# Designing a minibinder for a Bacillota HD-GYP domain-containing protein

The target is an HD-GYP domain-containing protein from Bacillota: MACALARQLGFSETQVGDIGLLAQFHDIGKVGIPDHILFKPGMLTVEEKKEMERHCEIGYRIAQSASDLLPIADWILKHHEWWNGNGYPLRLQGEQIPIECRILAIVDAYDAMVSDRPYRKAMSHEAAIAELLRNAGTQFDGFLVKHFVAMNLVS

The starting binder is: METEYQKKFKKFVKRAGKLLKENGVEVEVSEDFDGLTLKIKNFDNVASVLLSALYDRAKKAVKKASKLSEKSFKYIFKMLDKLEEFLEKKEKQ

Folding the sequences together gives this model.
């Protein structure tokens, strides 16, 4: 889905390839998160959330060390930024967020909503789309949400 | 007598060592008082960097030998499988 949306937006095949790589490895920094946080069966405390948020910085450093991942290192750092500036780790706002991160955020949220979870059954396509639209302009880039919705209404 | 986690650790080290060698990373696999060890000699690609971090995590899991160690090894092997898939696709391209 991330690659398909990027192609629709006119990205080169090299850029699409890098977005695919980002989709595979954006959470690589979780390898550095302690087990008691990573596998905690309930809500994280404020302090535990701050520790979990470090996976962006850890993943960034891993990607900087690996030539294969160097092209996406900056996007790994920024993949949890929110359009309205309430994300992490840098509190980037709007177009300060790389477009590749903005694409990934929508696709990952959709995939999470339509997948079964241990504590929640999969949402319908229509419910997931409604949730994306409700968060357009806050969590998500509203322009990209509209493109994602248009793409999935045809399929 | 070998624990369940020591068996998982040996399985990880053997798979990781093979994958690293297949991808041009110089490695040594040896056994010492703490069991099997994996020594990675260069850190310039995703295989070397990721498998080094997973190895450190596996060492901690086997020493701790707690309920979390089972989840840790499940995660480690999931990441190893993901890395293997990525490297196989890259080779075909």
């Amino acid at each position: 889905m991330a690659c398909a949306l990027a192609r629709q937006l006119g990205f080169s095949e090299t850029q699409v390839g890098d977005i695919g790589l980002l989709a595979q490895f954006h959470d690589i920094g979780k390898v550095g998160i302690p087990d008691h946080i990573l596998f905690k069966p309930g809500m994280l405390t404020v302090e535990e959330k701050k520790e979990m948020e470090r996976h962006c910085e850890i993943g960034y450093r891993i990607a900087q060390s690996a030539s294969d991942l160097l092209p996406i290192a900056d996007w790994i750092l920024k993949h949890h930024e929110w359009w309205n500036g309430n994300g992490y780790p840098l509190r980037l706002q709007g177009e300060q967020i790389p477009i590749e991160c903005r694409i990934l955020a929508i696709v990952d949220a959709y995939d999470a909503m339509v997948s079964d979870r241990p504590y929640r059954k999969a949402m319908s396509h229509e419910a997931a789309i409604a949730e994306l639209l409700r968060n357009a302009g806050t969590q998500f880039d509203g322009f990209l949400v509209k493109h994602f919705v248009a793409m999935n209404l045809v399929s | 007598m070998e624990t369940e986690y020591q068996k998982k650790f040996k399985k990880f080290v053997k798979r990781a060592g093979k994958l690293l060698k297949e991808n041009g990373v110089e490695v040594e696999v040896s056994e010492d008082f703490d069991g099997l060890t994996l020594k990675i000699k260069n850190f310039d690609n995703v295989a070397s960097v990721l498998l080094s971090a997973l190895y450190d995590r596996a060492k901690k899991a086997v020493k701790k030998a707690s309920k979390l160690s089972e989840k840790s090894f499940k995660y480690i092997f999931k990441m190893l499988d993901k890395l293997e898939e990525f490297l196989e696709k890259k080779e075909k391209q």

All structures and outcomes here are computed by a model, with nothing measured in the lab.

## Helix 2 and its neighbours

What does D44G/N45Q/A53L/F86L do to the starting binder? Predicted binding is far weaker. In the original, the binder's loop residue Asp44 hydrogen-bonds through its backbone to target Ser67, while Asn45 only grazes that region. Binder Ala53 rests on target Val31, and binder Phe86 covers Leu21, Gln24 and Phe25. A floppier loop, crowding at 53 or lost aromatic surface could each hurt, but the mutant has no reliable pose to inspect.

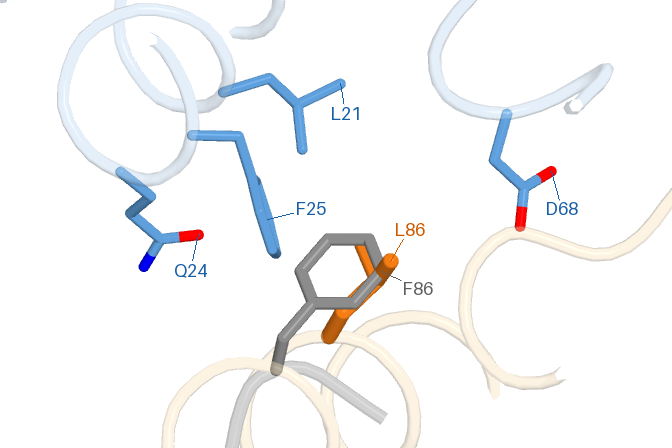
F86L beside target Leu21, Gln24, Phe25 and Asp68, with the old side chain gray, the new one orange and target residues blue. Dashes in these pictures mark polar contacts in a single prediction; the text counts only contacts that most of the models share.

How does F43P/D44S/V46M/K64Q compare? Predicted affinity is about the same, so the starting design remains the incumbent. Binder Ser44 preserves the bonds to target Ser67, as expected for backbone interactions. On helix 2, Val46 lay against target Asp68 and Leu69; the longer Met46 packs on Leu69 and Phe25 and bonds to Asp68 through its backbone. Binder Leu50 loses target Ile28, possibly offsetting that gain. Pro43 and Gln64 hardly engage the target.

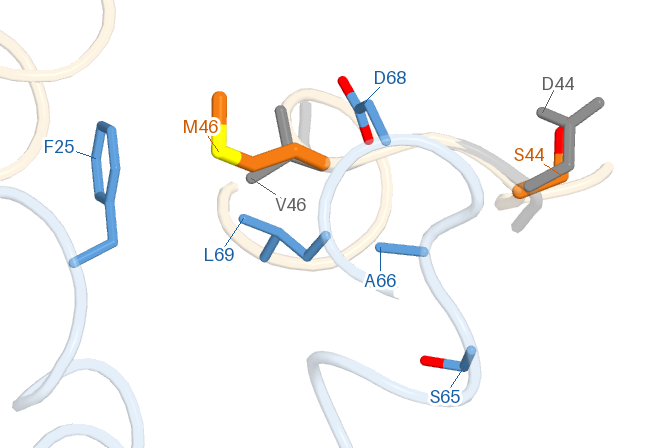
V46M and D44S near target Phe25, Ser65, Ala66, Asp68 and Leu69.

What about V46N/R57Y/Y75I/F86L? This is a much poorer predicted binder, with no dependable pose. Arg57, on the binder's helix 2, normally forms a salt bridge with target Asp35 and hydrogen-bonds to the backbone of Val31 and Ile33. Tyrosine cannot supply that charge. The mutant also makes position 46 polar and shrinks two aromatic side chains on helix 3, so the cause may be shared.

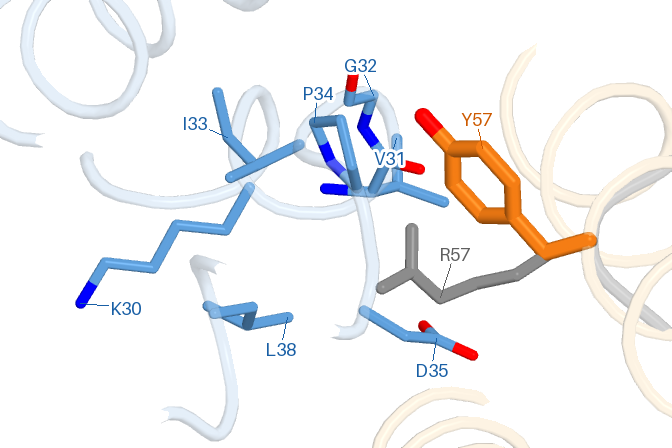
R57Y, overlaid on the incumbent's pose, near target Val31, Ile33 and Asp35.

Where does A53G/L54R/R57S/F86M lead? Predicted affinity is far lower, and the placement is uncertain. Binder Ala53, Leu54 and Arg57 all lean on target Val31. Glycine removes a methyl group and tends to loosen helices, Arg54 brings charge to a nonpolar contact, and Ser57 cannot form the salt bridge. Any of these might matter, as might losing the ring at 86.

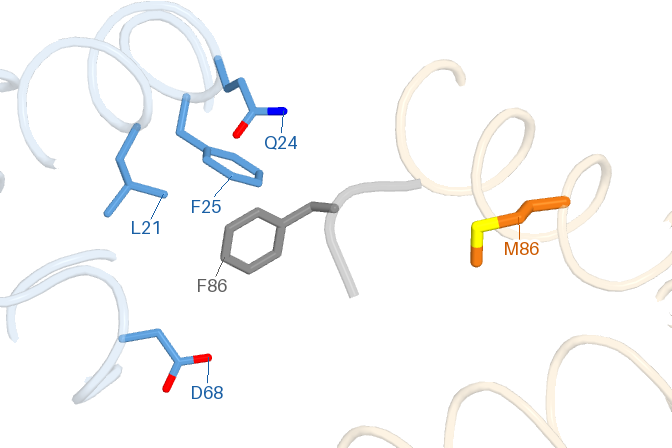
F86M, overlaid on the incumbent's pose, near target Leu21, Gln24 and Phe25.

## Around the target's Phe25

What happens with V46M/K78D/M79F/F86Y? Predicted binding is stronger, and this mutant becomes the incumbent. On the binder's helix 3, Met79 had no steady contact, whereas Phe79 packs against target Phe25 and Ile28. Binder Met46 and Leu83 also reach Phe25. Binder Tyr86 keeps Leu21 and Phe25 but lets go of Gln24, and position 78 stays out of contact. Fuller burial of Phe25 is a plausible explanation, although no substitution is tested alone.

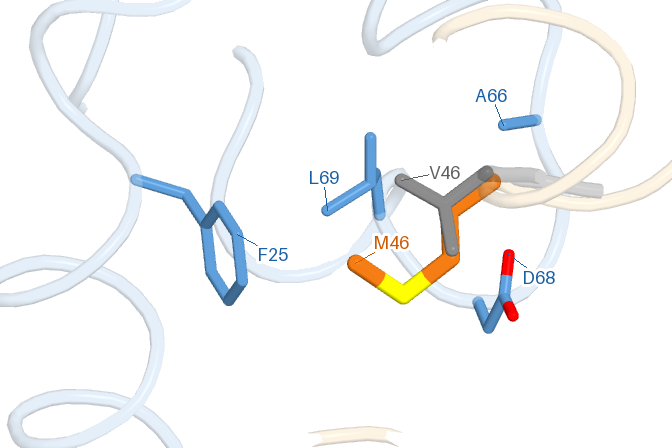
V46M among target Phe25, Ala66, Asp68 and Leu69.

What is the effect of D44V/Y86R? The pair is predicted to destabilize the complex. Binder Val44 retains a hydrogen bond to target Ser67 but loses the backbone-to-backbone pairing, perhaps because a branched side chain restricts the loop. Binder Arg86 still lies on Leu21 and Phe25 and adds Gln24, yet its charge may suit this mostly nonpolar patch poorly. The salt bridge from binder Lys90 to target Asp68 also disappears.

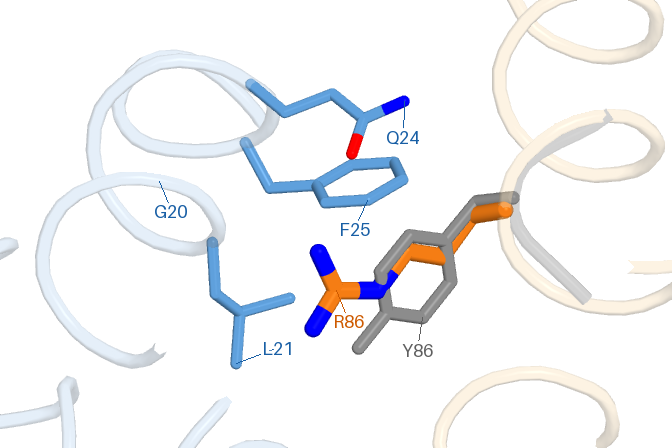
Y86R near target Gly20, Leu21, Gln24 and Phe25.

How does D44M/L54R/L68F/F79L fare? Predicted affinity drops sharply, leaving no trustworthy pose. Leucine at binder position 79 removes the ring that met target Phe25 and Ile28, while Phe68 adds bulk where the binder's Leu68 met Asp35 and His36. The loop changes too, and charge again replaces Leu54, which only brushes target Val31 in the incumbent. These effects cannot be separated.

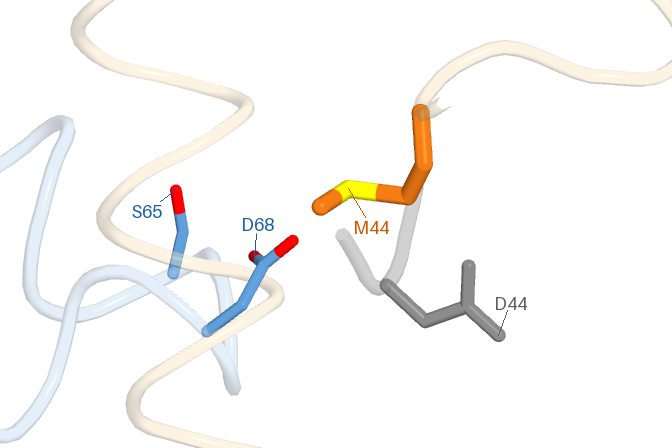
D44M, overlaid on the incumbent's pose, near target Ser65 and Asp68.

What comes of M46N/L50Y/A53I/L83I? It is a far poorer predicted binder, and its pose is unreliable. All of these substitutions alter nonpolar contacts. Asn46 is shorter and more polar than the methionine on target Phe25 and Leu69, and Ile83 reshapes another contact with Phe25. Binder Tyr50 and Ile53 may be too large for their places against target Ile28 and Val31, respectively.

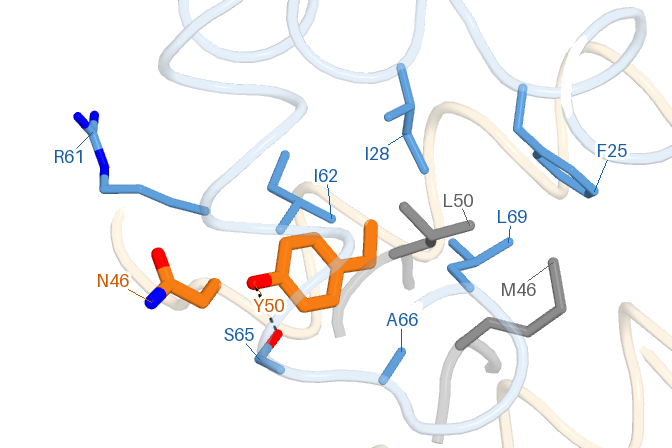
L50Y and M46N near target Phe25, Ile28, Ile62 and Leu69.

And F43Y/M46Q/V49L/Y75W? Predicted binding is much weaker. Binder Gln46 loses target Phe25 and Leu69, Leu49 loses Ile62, and Tyr43 gives up a faint contact with Ser65. On helix 3, Tyr75 had packed on target Lys30, Val31, Leu38 and Phe39 and bonded to the Val31 backbone; Trp75 loses both Leu38 and that bond. The binder's loop also releases Ser67. Such scattered losses suggest a shifted fit, despite a new hydrogen bond from binder Tyr86 to target Asp68.

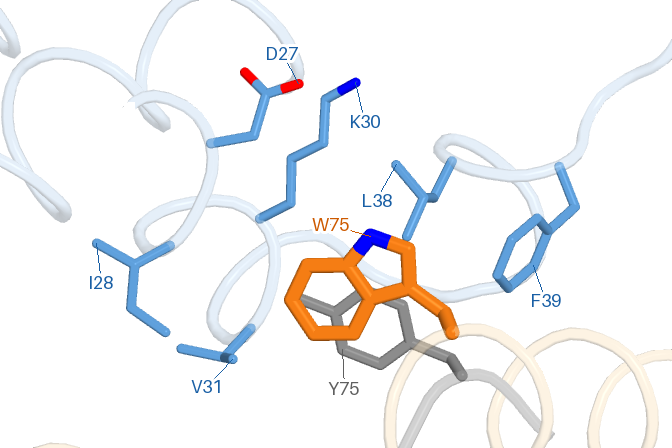
Y75W near target Lys30, Val31, Leu38 and Phe39.

## Helix 3 and the rim of the interface

What does F43L/L68V change? Predicted affinity is essentially level with the incumbent's. Binder Leu43 skims target Ser65 just as phenylalanine did. Binder Val68, near the start of helix 3, keeps target Asp35 but no longer reaches His36, which suggests that contact contributes little.

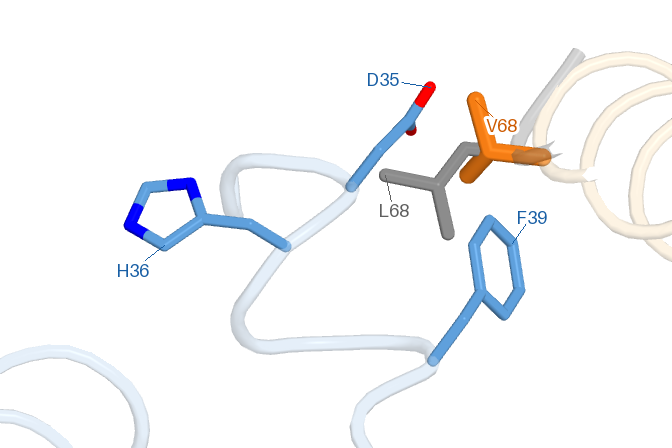
L68V beside target Asp35, His36 and Phe39.

How does F43G/L68F/L83A/Y86Q turn out? The set is predicted to destabilize the complex greatly, and no convincing pose emerges. Binder Ala83 and Gln86 strip nonpolar surface from positions that covered target Phe25. Gly43 may loosen the loop, and Phe68 may crowd target Asp35 and His36. Both mutants carrying Phe68 fare badly, but each has other likely causes.

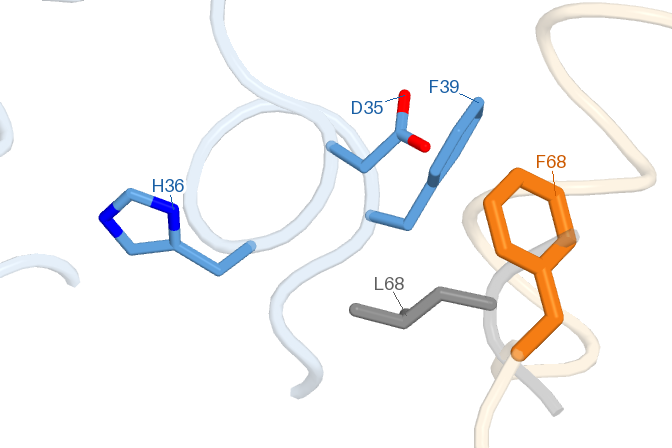
L68F, overlaid on the incumbent's pose, near target Asp35, His36 and Phe39.

What follows from F43L/A53S/F79Y/K90E? Predicted affinity is lower. Binder Tyr79 keeps target Phe25 but loses Ile28, perhaps because its hydroxyl is awkward to bury, and binder Leu83 slips off Phe25. At position 90, glutamate ends the salt bridge with target Asp68 and could repel it. Binder Ser53 still rests on target Val31, and Leu43 remains marginal.

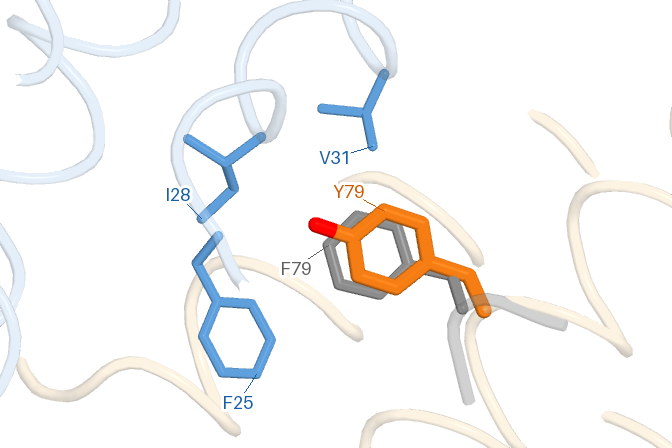
F79Y near target Phe25, Ile28 and Val31.

What does V49A/K71R bring? Predicted binding is about unchanged. Binder Val49 packed on target Ile62, Ser65 and Ala66, which the smaller alanine only grazes. Binder Arg71 keeps lysine's packing on target Phe39 and adds a hydrogen bond to its backbone. A loss and a gain may cancel, or both may be minor.

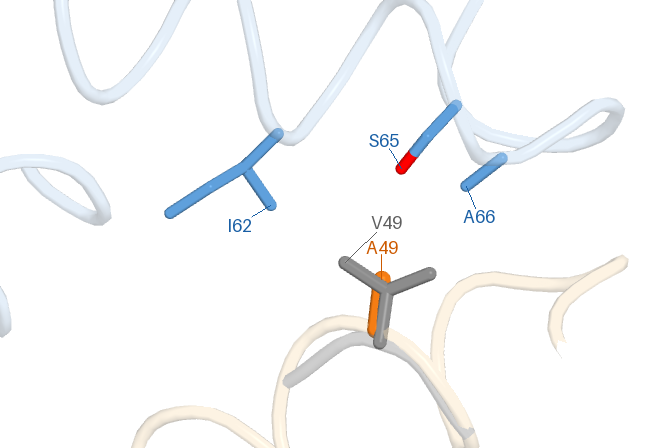
V49A beside target Ile62, Ser65 and Ala66.

How does F43L/L50V/L68M/L83V stack up? It is a poorer predicted binder. The shorter binder Val50 keeps target Ile28 but loses Leu69, and Val83 no longer reaches Phe25. Binder Met68 trades target His36 for Phe39. Since Leu43 also appears in a neutral mutant, thinner packing at 50 and 83 is a likelier explanation than the loop change.

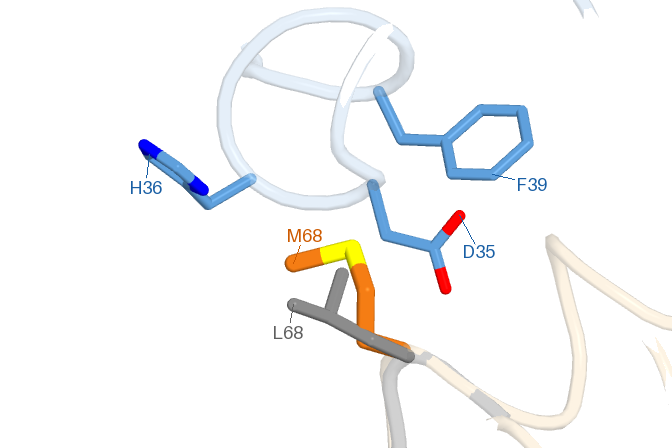
L68M near target Asp35, His36 and Phe39.

What is the result of Y75M/K90R? Predicted affinity is higher, making this mutant the incumbent. Binder Met75 keeps target Lys30, Val31 and Leu38, but gives up Phe39 and tyrosine's hydrogen bond. Arg90 preserves the salt bridge to target Asp68. Elsewhere, binder Leu50 gains Phe25 and Phe79 gains Asp27, while Ala53 leaves Val31 and Tyr86 leaves Phe25. Flexible methionine may let the helices settle differently, but the contacts do not clearly explain the improvement.

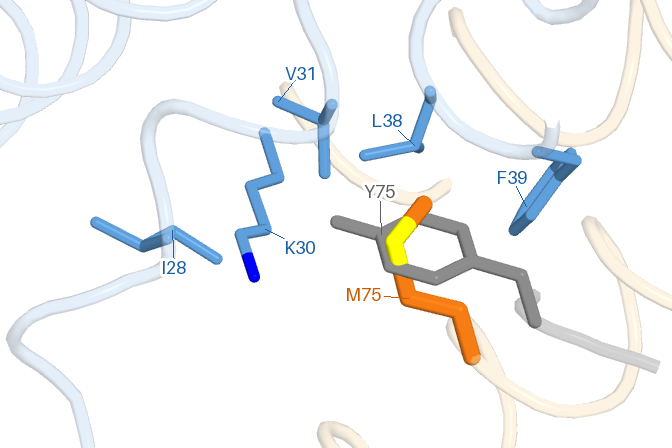
Y75M near target Lys30, Val31, Leu38 and Phe39.

## What the target wants

The best predicted binder carries V46M/Y75M/K78D/M79F/F86Y/K90R: METEYQKKFKKFVKRAGKLLKENGVEVEVSEDFDGLTLKIKNFDNMASVLLSALYDRAKKAVKKASKLSEKSFKMIFDFLDKLEEYLEKREKQ

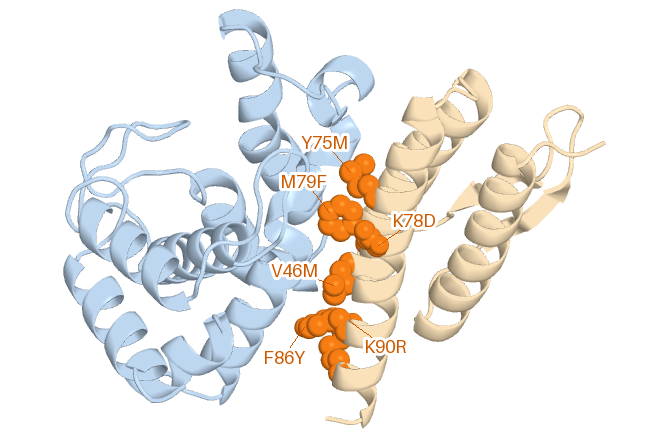
The final complex, with the target pale blue, the binder pale orange and side chains that differ from the start as orange spheres.

The predictions favor a nonpolar cluster around target Phe25, Ile28 and Leu69, built from binder Met46, Leu50, Phe79 and Leu83. Binder Tyr86 covers target Leu21, and Met75 lies along Val31 and Leu38, needing neither a ring nor a hydroxyl.

Around that core, they favor positive charge facing the target's aspartates: binder Arg57 at Asp35 and Arg90 at Asp68. Binder Ser72 also bonds to Asp35, and Lys82 to the Gln24 backbone. Binder positions 43, 49, 68 and 71 appear to tolerate some variation.

The changes to avoid are polar residues at binder position 46, shorter side chains at 50 and 83, bulk at 53, charge at 54 or 86, and loss of positive charge at 57 or 90. Each was tried only alongside other substitutions, so these are patterns in the predictions rather than isolated effects.